Substitutions in a minibinder against a nitrite reductase small subunit

The surface this binder covers is made mainly of β-strands and their adjoining loops, with an exposed strand edge, a hydrophobic patch and several basic side chains. It belongs to the small subunit of nitrite reductase (NAD(P)H) from Alteromonadaceae.

Target sequence: MSTSNNWVTVCSDTDLVSNSGVCALLNDQQIALFQIKVGNDIQIFAVSNWDPIGKANVLYRGLLGSVENAKVIISPLYKQRYCLDSGQCLDDDTIKLLVYPVRIEQNQVQLQLVD

Starting binder, 68 residues: MRILDFSVEEALELLKGGDYIAIDMGEAAFKSEEERQAFEEYLKEAEKYGIKYEVDKDANYLFYREDD

Structure prediction before any mutation:
């Protein structure tokens, strides 16, 4: 079995704030972590904190929402909507965020770095 | 306050497709009575523009547009 998956703990699951974002720094990459809670449904997401349209590290401050059941982060600068699963900007076909694999394991929020 | 950085008109545009915006307005959401009043007025204005909301027991607000 391959063991090439490198999961790195960045914080405790109790550091996450429901329906809000926090920013983690891992290997010089700013990563926005989000937890969306609607009813009993809880999902977590990790994307680059860099807004490629706004040209700033601000996405953790944005608003969370949903478009046709796809979870999105809405940039605080120009209000673009980015799909949290794919990184795709819903308002500009040519723009895509870097998305990180994320999980909670034994109360630890863990990421895989991507190139 | 994150939602107050968006005008009600901007929030309406963001709710295209009948979906939602979710925010945490928990215990420390307001830094002053002025912010609380601004949020209360924001909610009243949003209702005039057809934006509805639900609040759960943990003060999570779900904003959505109900057309049908």

The binder's first strand pairs with the backbone of target Leu64 and Ser66, while nearby binder side chains cover target Leu63 and Ile74. All structures and binding effects here come from computation and would need testing in the laboratory. Each candidate is made from the running best, initially the starting binder.

1. For the Phe6Asp variant, we'd expect binding to be far weaker than the starting binder's. Phe6, in a binder loop, rests against target Leu63, Ile74 and Lys79. With aspartate the binder cannot be placed reliably, so the new contacts are unknown, but a small charged group is probably a poor cover for this largely hydrophobic patch.

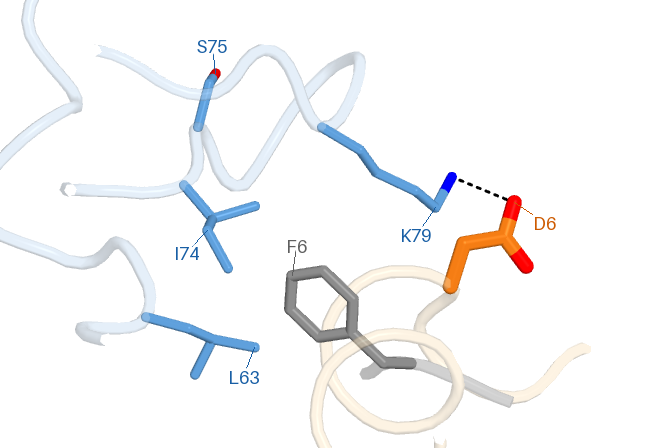
Phe6Asp beside target Leu63, Ile74, Ser75 and Lys79, with the old side chain gray, the new one orange and target residues blue. Each close-up shows one of several predicted models, with close polar atoms joined by dashes; only those that persist from model to model count as bonds in the text.

2. Once Ile21Thr is in the sequence, predicted affinity is lower. Ile21, on the binder's first strand, lies against target Leu63. The variant's position on the target is uncertain, although a smaller, more polar side chain would plausibly suit that leucine less well.

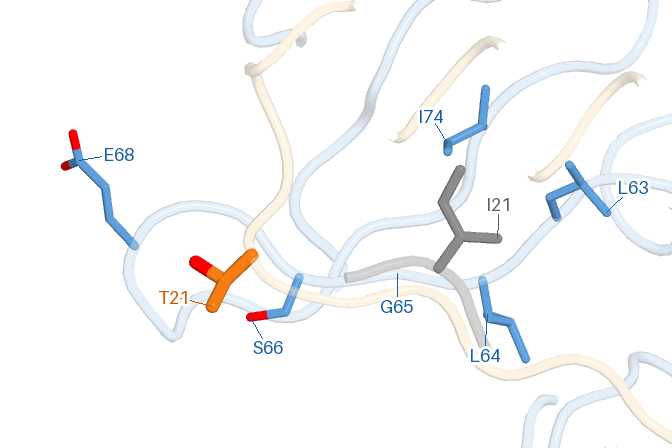
Ile21Thr, laid onto the earlier design's pose, with target Leu63, Leu64, Gly65 and Ile74.

3. The binder bearing Asp24Asn is predicted to engage the target more tightly than the running best does. Asp24, also on the binder's first strand, only grazes target Val17, Ser18 and Asn19. Asparagine settles against target Val17 and makes a backbone-to-backbone hydrogen bond with target Asn19. Removing the charge may let the strand approach more closely. The substitution is carried forward.

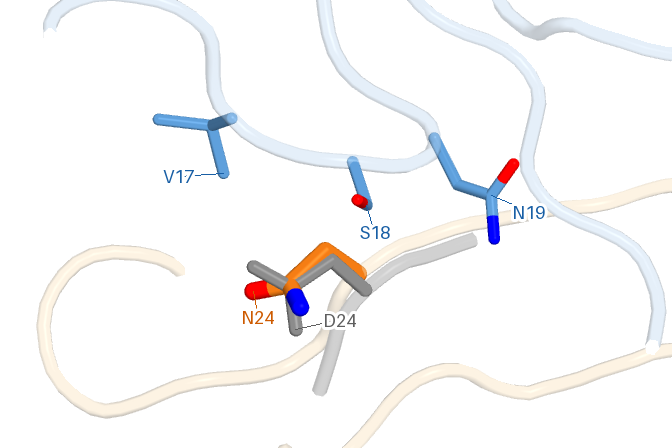
Asp24Asn with target Val17, Ser18 and Asn19.

4. For the Phe6Tyr variant, we'd expect stronger binding than the running best's. The ring stays on target Leu63 and Lys79 but leaves Ile74. Binder Leu14 also loses target Arg81, and binder Ile23 loses target Leu63. The added hydroxyl may suit the lysine's polar surroundings, but the contacts do not explain the gain. Tyrosine is kept.

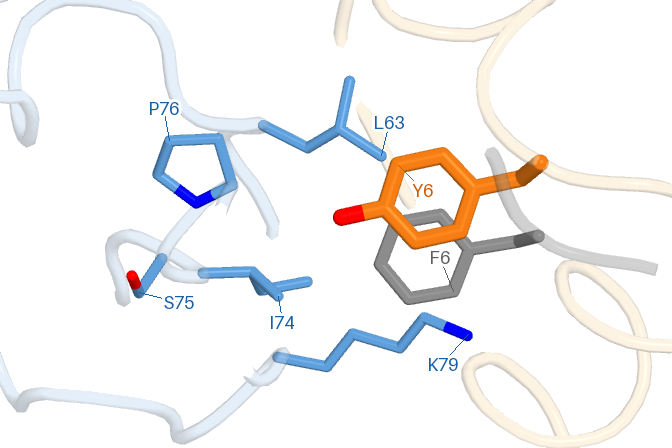
Phe6Tyr with target Leu63, Ile74, Pro76 and Lys79.

5. With Asp19Lys in the sequence, computed affinity is much lower. Asp19, on the binder's first strand, sits against target Ser66 and Val67 and hydrogen-bonds to target Ser66 and the backbone of target Glu68 and Asn69. Lysine holds only the serine, through its own backbone. The likely reason is that a carboxylate can accept hydrogen bonds from the loop's amides, whereas a charged amine cannot.

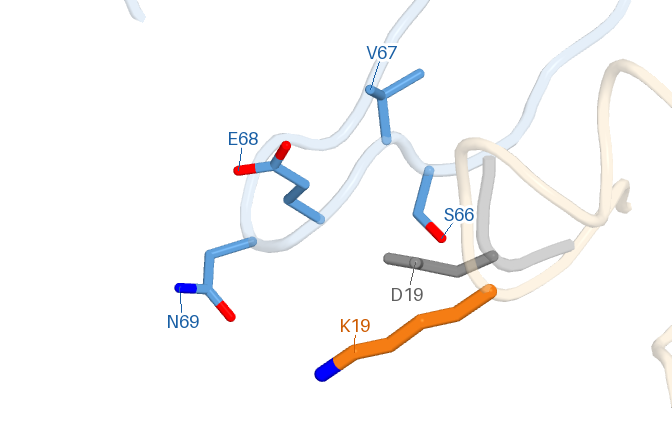
Asp19Lys with target Ser66, Val67, Glu68 and Asn69.

6. The binder bearing Ile3Phe is expected to hold the target less tightly than the running best does. Ile3, in a binder loop, just reaches target Leu63, and phenylalanine makes fuller contact with it. That leaves the decline unexplained: added hydrophobic contact does not guarantee a better design.

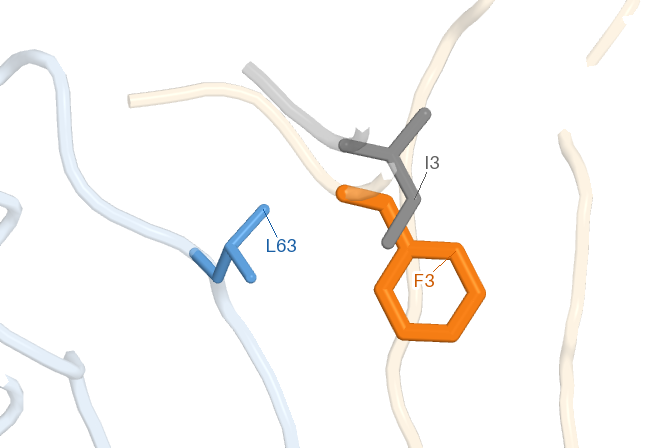
Ile3Phe with target Leu63.

7. For the Asp19Trp variant, we'd expect binding to be far weaker than the running best's. Tryptophan spreads over target Gly65, Ser66, Val67, Val72, Arg81 and Leu90, but gives up the aspartate's hydrogen bonds. The binder shifts, and its Tyr20 leaves target Val38, Gly65 and Lys71. The bulky ring appears to gain its contacts at the expense of the strand's fit.

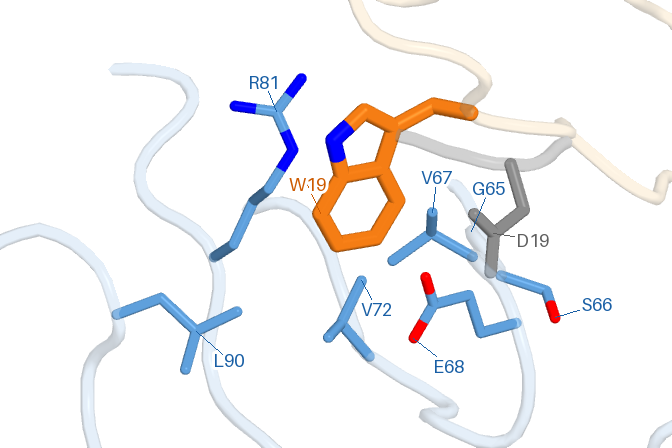
Asp19Trp with target Ser66, Val67, Val72, Arg81 and Leu90.

8. Once Tyr20Val is present, predicted affinity falls sharply. Tyr20, on the binder's first strand, lies across target Val38, Gly65, Ser66 and Lys71 and pairs with that serine's backbone. No dependable bound arrangement emerges for valine, which is presumably too short to span this surface.

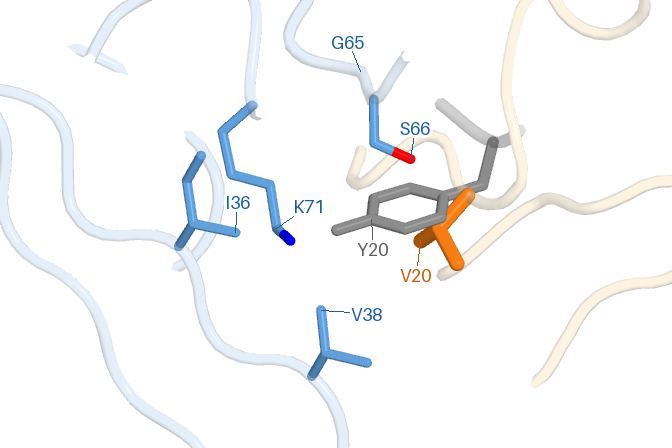
Tyr20Val with target Ile36, Val38, Gly65, Ser66 and Lys71.

9. The binder bearing Met1Gly is modelled as engaging the target more tightly than the running best does. The binder's N-terminal methionine has no lasting contact with the target, and glycine merely brushes target Arg61 and Gly62. Such faint contact does not account for the improvement. Glycine joins the running best.

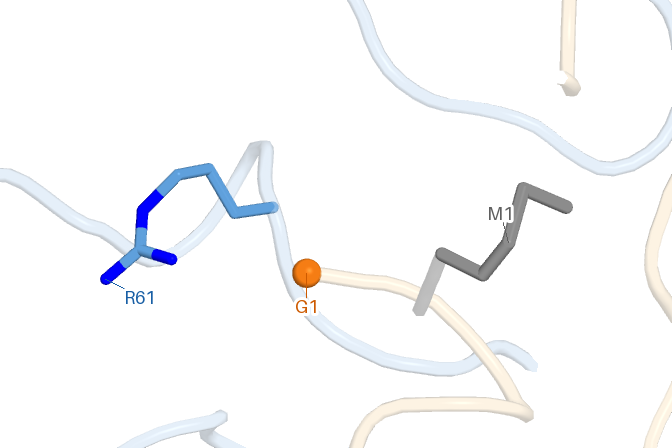
Met1Gly near target Arg61, with the old binder laid onto the new pose.

10. For the Asn60Lys variant, we'd expect much weaker binding than the running best's. Asn60, on the binder's third strand, hydrogen-bonds to target Asn19, whereas lysine leans on target Ser18. Binder Asn24 trades its hold on target Val17 and Asn19 for a hydrogen bond to the target Ser18 backbone, and binder Tyr20 loses target Lys71. The longer side chain seems to disturb the fit around target Asn19, and a salt bridge gained between binder Asp58 and target Lys37 does not compensate.

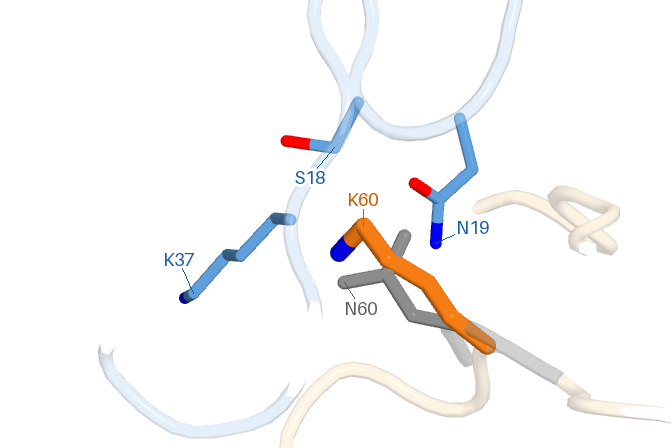
Asn60Lys with target Ser18, Asn19 and Lys37.

11. Once Asp56Lys is in the sequence, predicted affinity is far lower. Asp56, on the binder's second strand, forms a salt bridge with target Lys37. Lysine finds no stable partner, probably because like charges now face each other. Hydrogen bonds from the backbone of binder Gly17 to target Arg81, and of binder Asn24 to target Asn19, also disappear, with Asn24 turning to target Ser18.

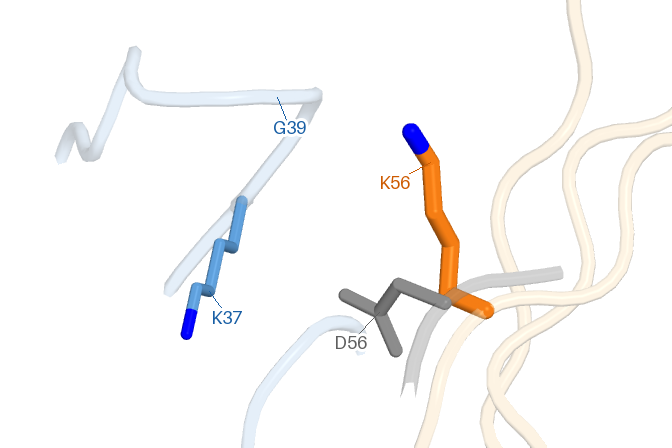
Asp56Lys with target Lys37 and Gly39.

12. The binder bearing Tyr20Leu is predicted to engage the target far less tightly than the running best does. Leucine keeps the backbone pairing and contact with target Ser66 but misses target Val38, Gly65 and Lys71. Binder Asp19 loses part of its hold on that serine, and binder Gly17 releases target Arg81. Hydrophobicity alone apparently cannot replace the ring's reach and flat face.

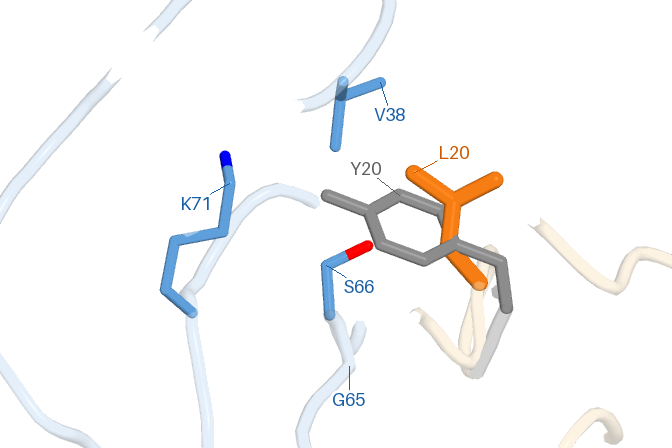
Tyr20Leu with target Val38, Gly65, Ser66 and Lys71.

13. For the Ile21Val variant, we'd expect binding to be much weaker than the running best's. Valine still meets target Leu63, though the hydrogen bond from binder Gly17 to target Arg81 is lost. Being one carbon smaller may loosen the packing, but the contacts only partly explain so large a drop.

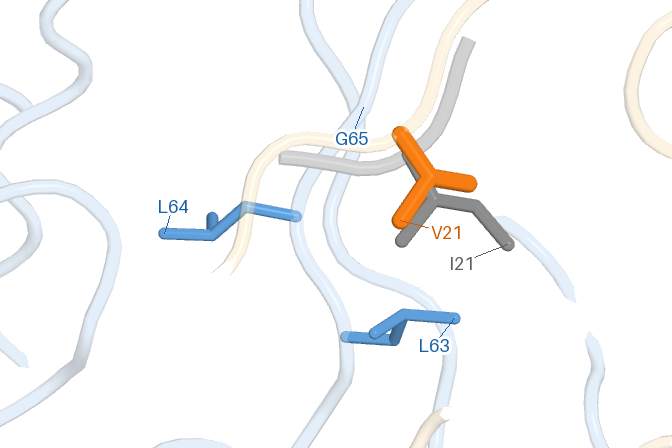
Ile21Val with target Leu63, Leu64 and Gly65.

14. With Asn24His in place, computed affinity is far lower. The binder's asparagine rests on target Val17 and pairs with the backbone of target Asn19, while histidine only skims these residues and target Ser18. Its ring may be too bulky for the close approach that pairing needs.

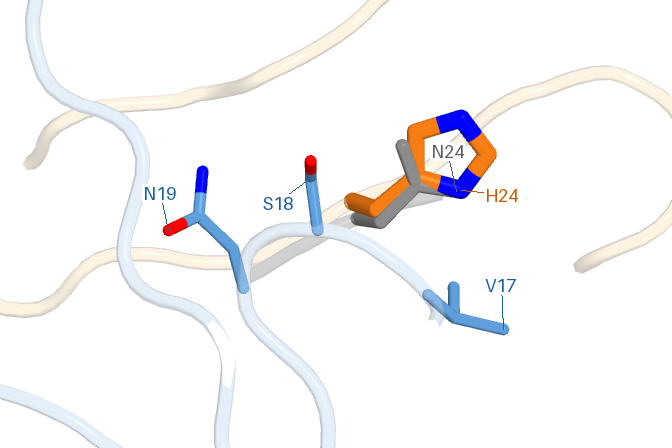
Asn24His with target Val17, Ser18 and Asn19.

15. The binder bearing Tyr20Ser is expected to hold the target much less tightly than the running best does. Serine keeps the backbone pairing with target Ser66 and adds a hydrogen bond to it, but the ring's packing is gone. Binder Asp19 loses a hydrogen bond to target Ser66, binder Asn24 switches its bond from target Asn19 to Ser18, and binder Asp58 gains a salt bridge to target Lys37. The new polar contacts seem unable to replace the aromatic cover.

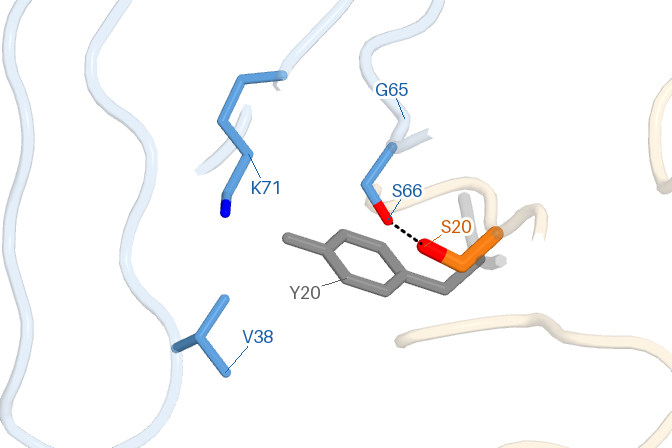
Tyr20Ser with target Val38, Gly65, Ser66 and Lys71.

16. Once Ala11Phe is in the sequence, predicted affinity is higher. Ala11, in the binder's first helix, makes no consistent target contact, whereas phenylalanine reaches target Leu63. Binder Ile21 gains target Ile74 as binder Leu14 loses it, and binder Asn24 settles against target Asn19. The ring probably fills out the hydrophobic cluster between helix and strand. It is retained.

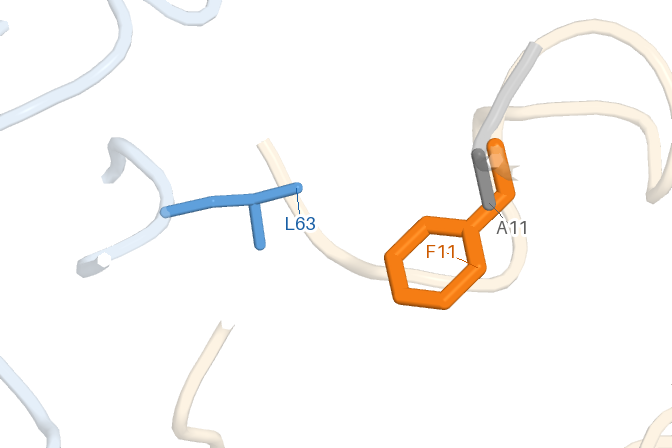
Ala11Phe with target Leu63.

The best design overall is Met1Gly/Phe6Tyr/Ala11Phe/Asp24Asn. It is predicted to bind far more strongly than the starting binder, and its interface is modelled with confidence.

Final sequence: GRILDYSVEEFLELLKGGDYIAINMGEAAFKSEEERQAFEEYLKEAEKYGIKYEVDKDANYLFYREDD

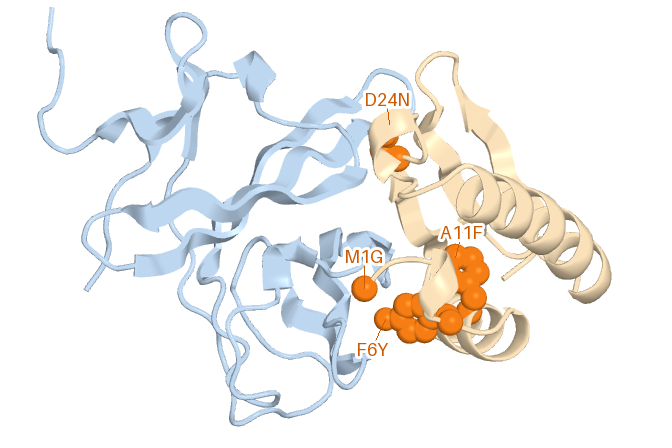
The final complex, with the target pale blue, the binder pale orange and side chains that differ from the start as orange spheres.

For this target, the predictions favor a binder strand paired with target Asn19, Leu64 and Ser66. Along that binder strand, they prefer aspartate at 19 to accept hydrogen bonds, tyrosine at 20 for broad packing, isoleucine at 21 for hydrophobic fit, and a compact, neutral asparagine at 24. Aromatic rings at binder positions 6 and 11 help cover target Leu63, while binder Asp56 and Asn60 suit target Lys37 and Asn19, respectively. Glycine is preferred to methionine at the binder's N-terminus, for unclear reasons.

On the binder, the predictions argue against aspartate at 6, phenylalanine at 3, smaller side chains at 20 or 21, tryptophan at 19, histidine at 24, and lysine at 19, 56 or 60.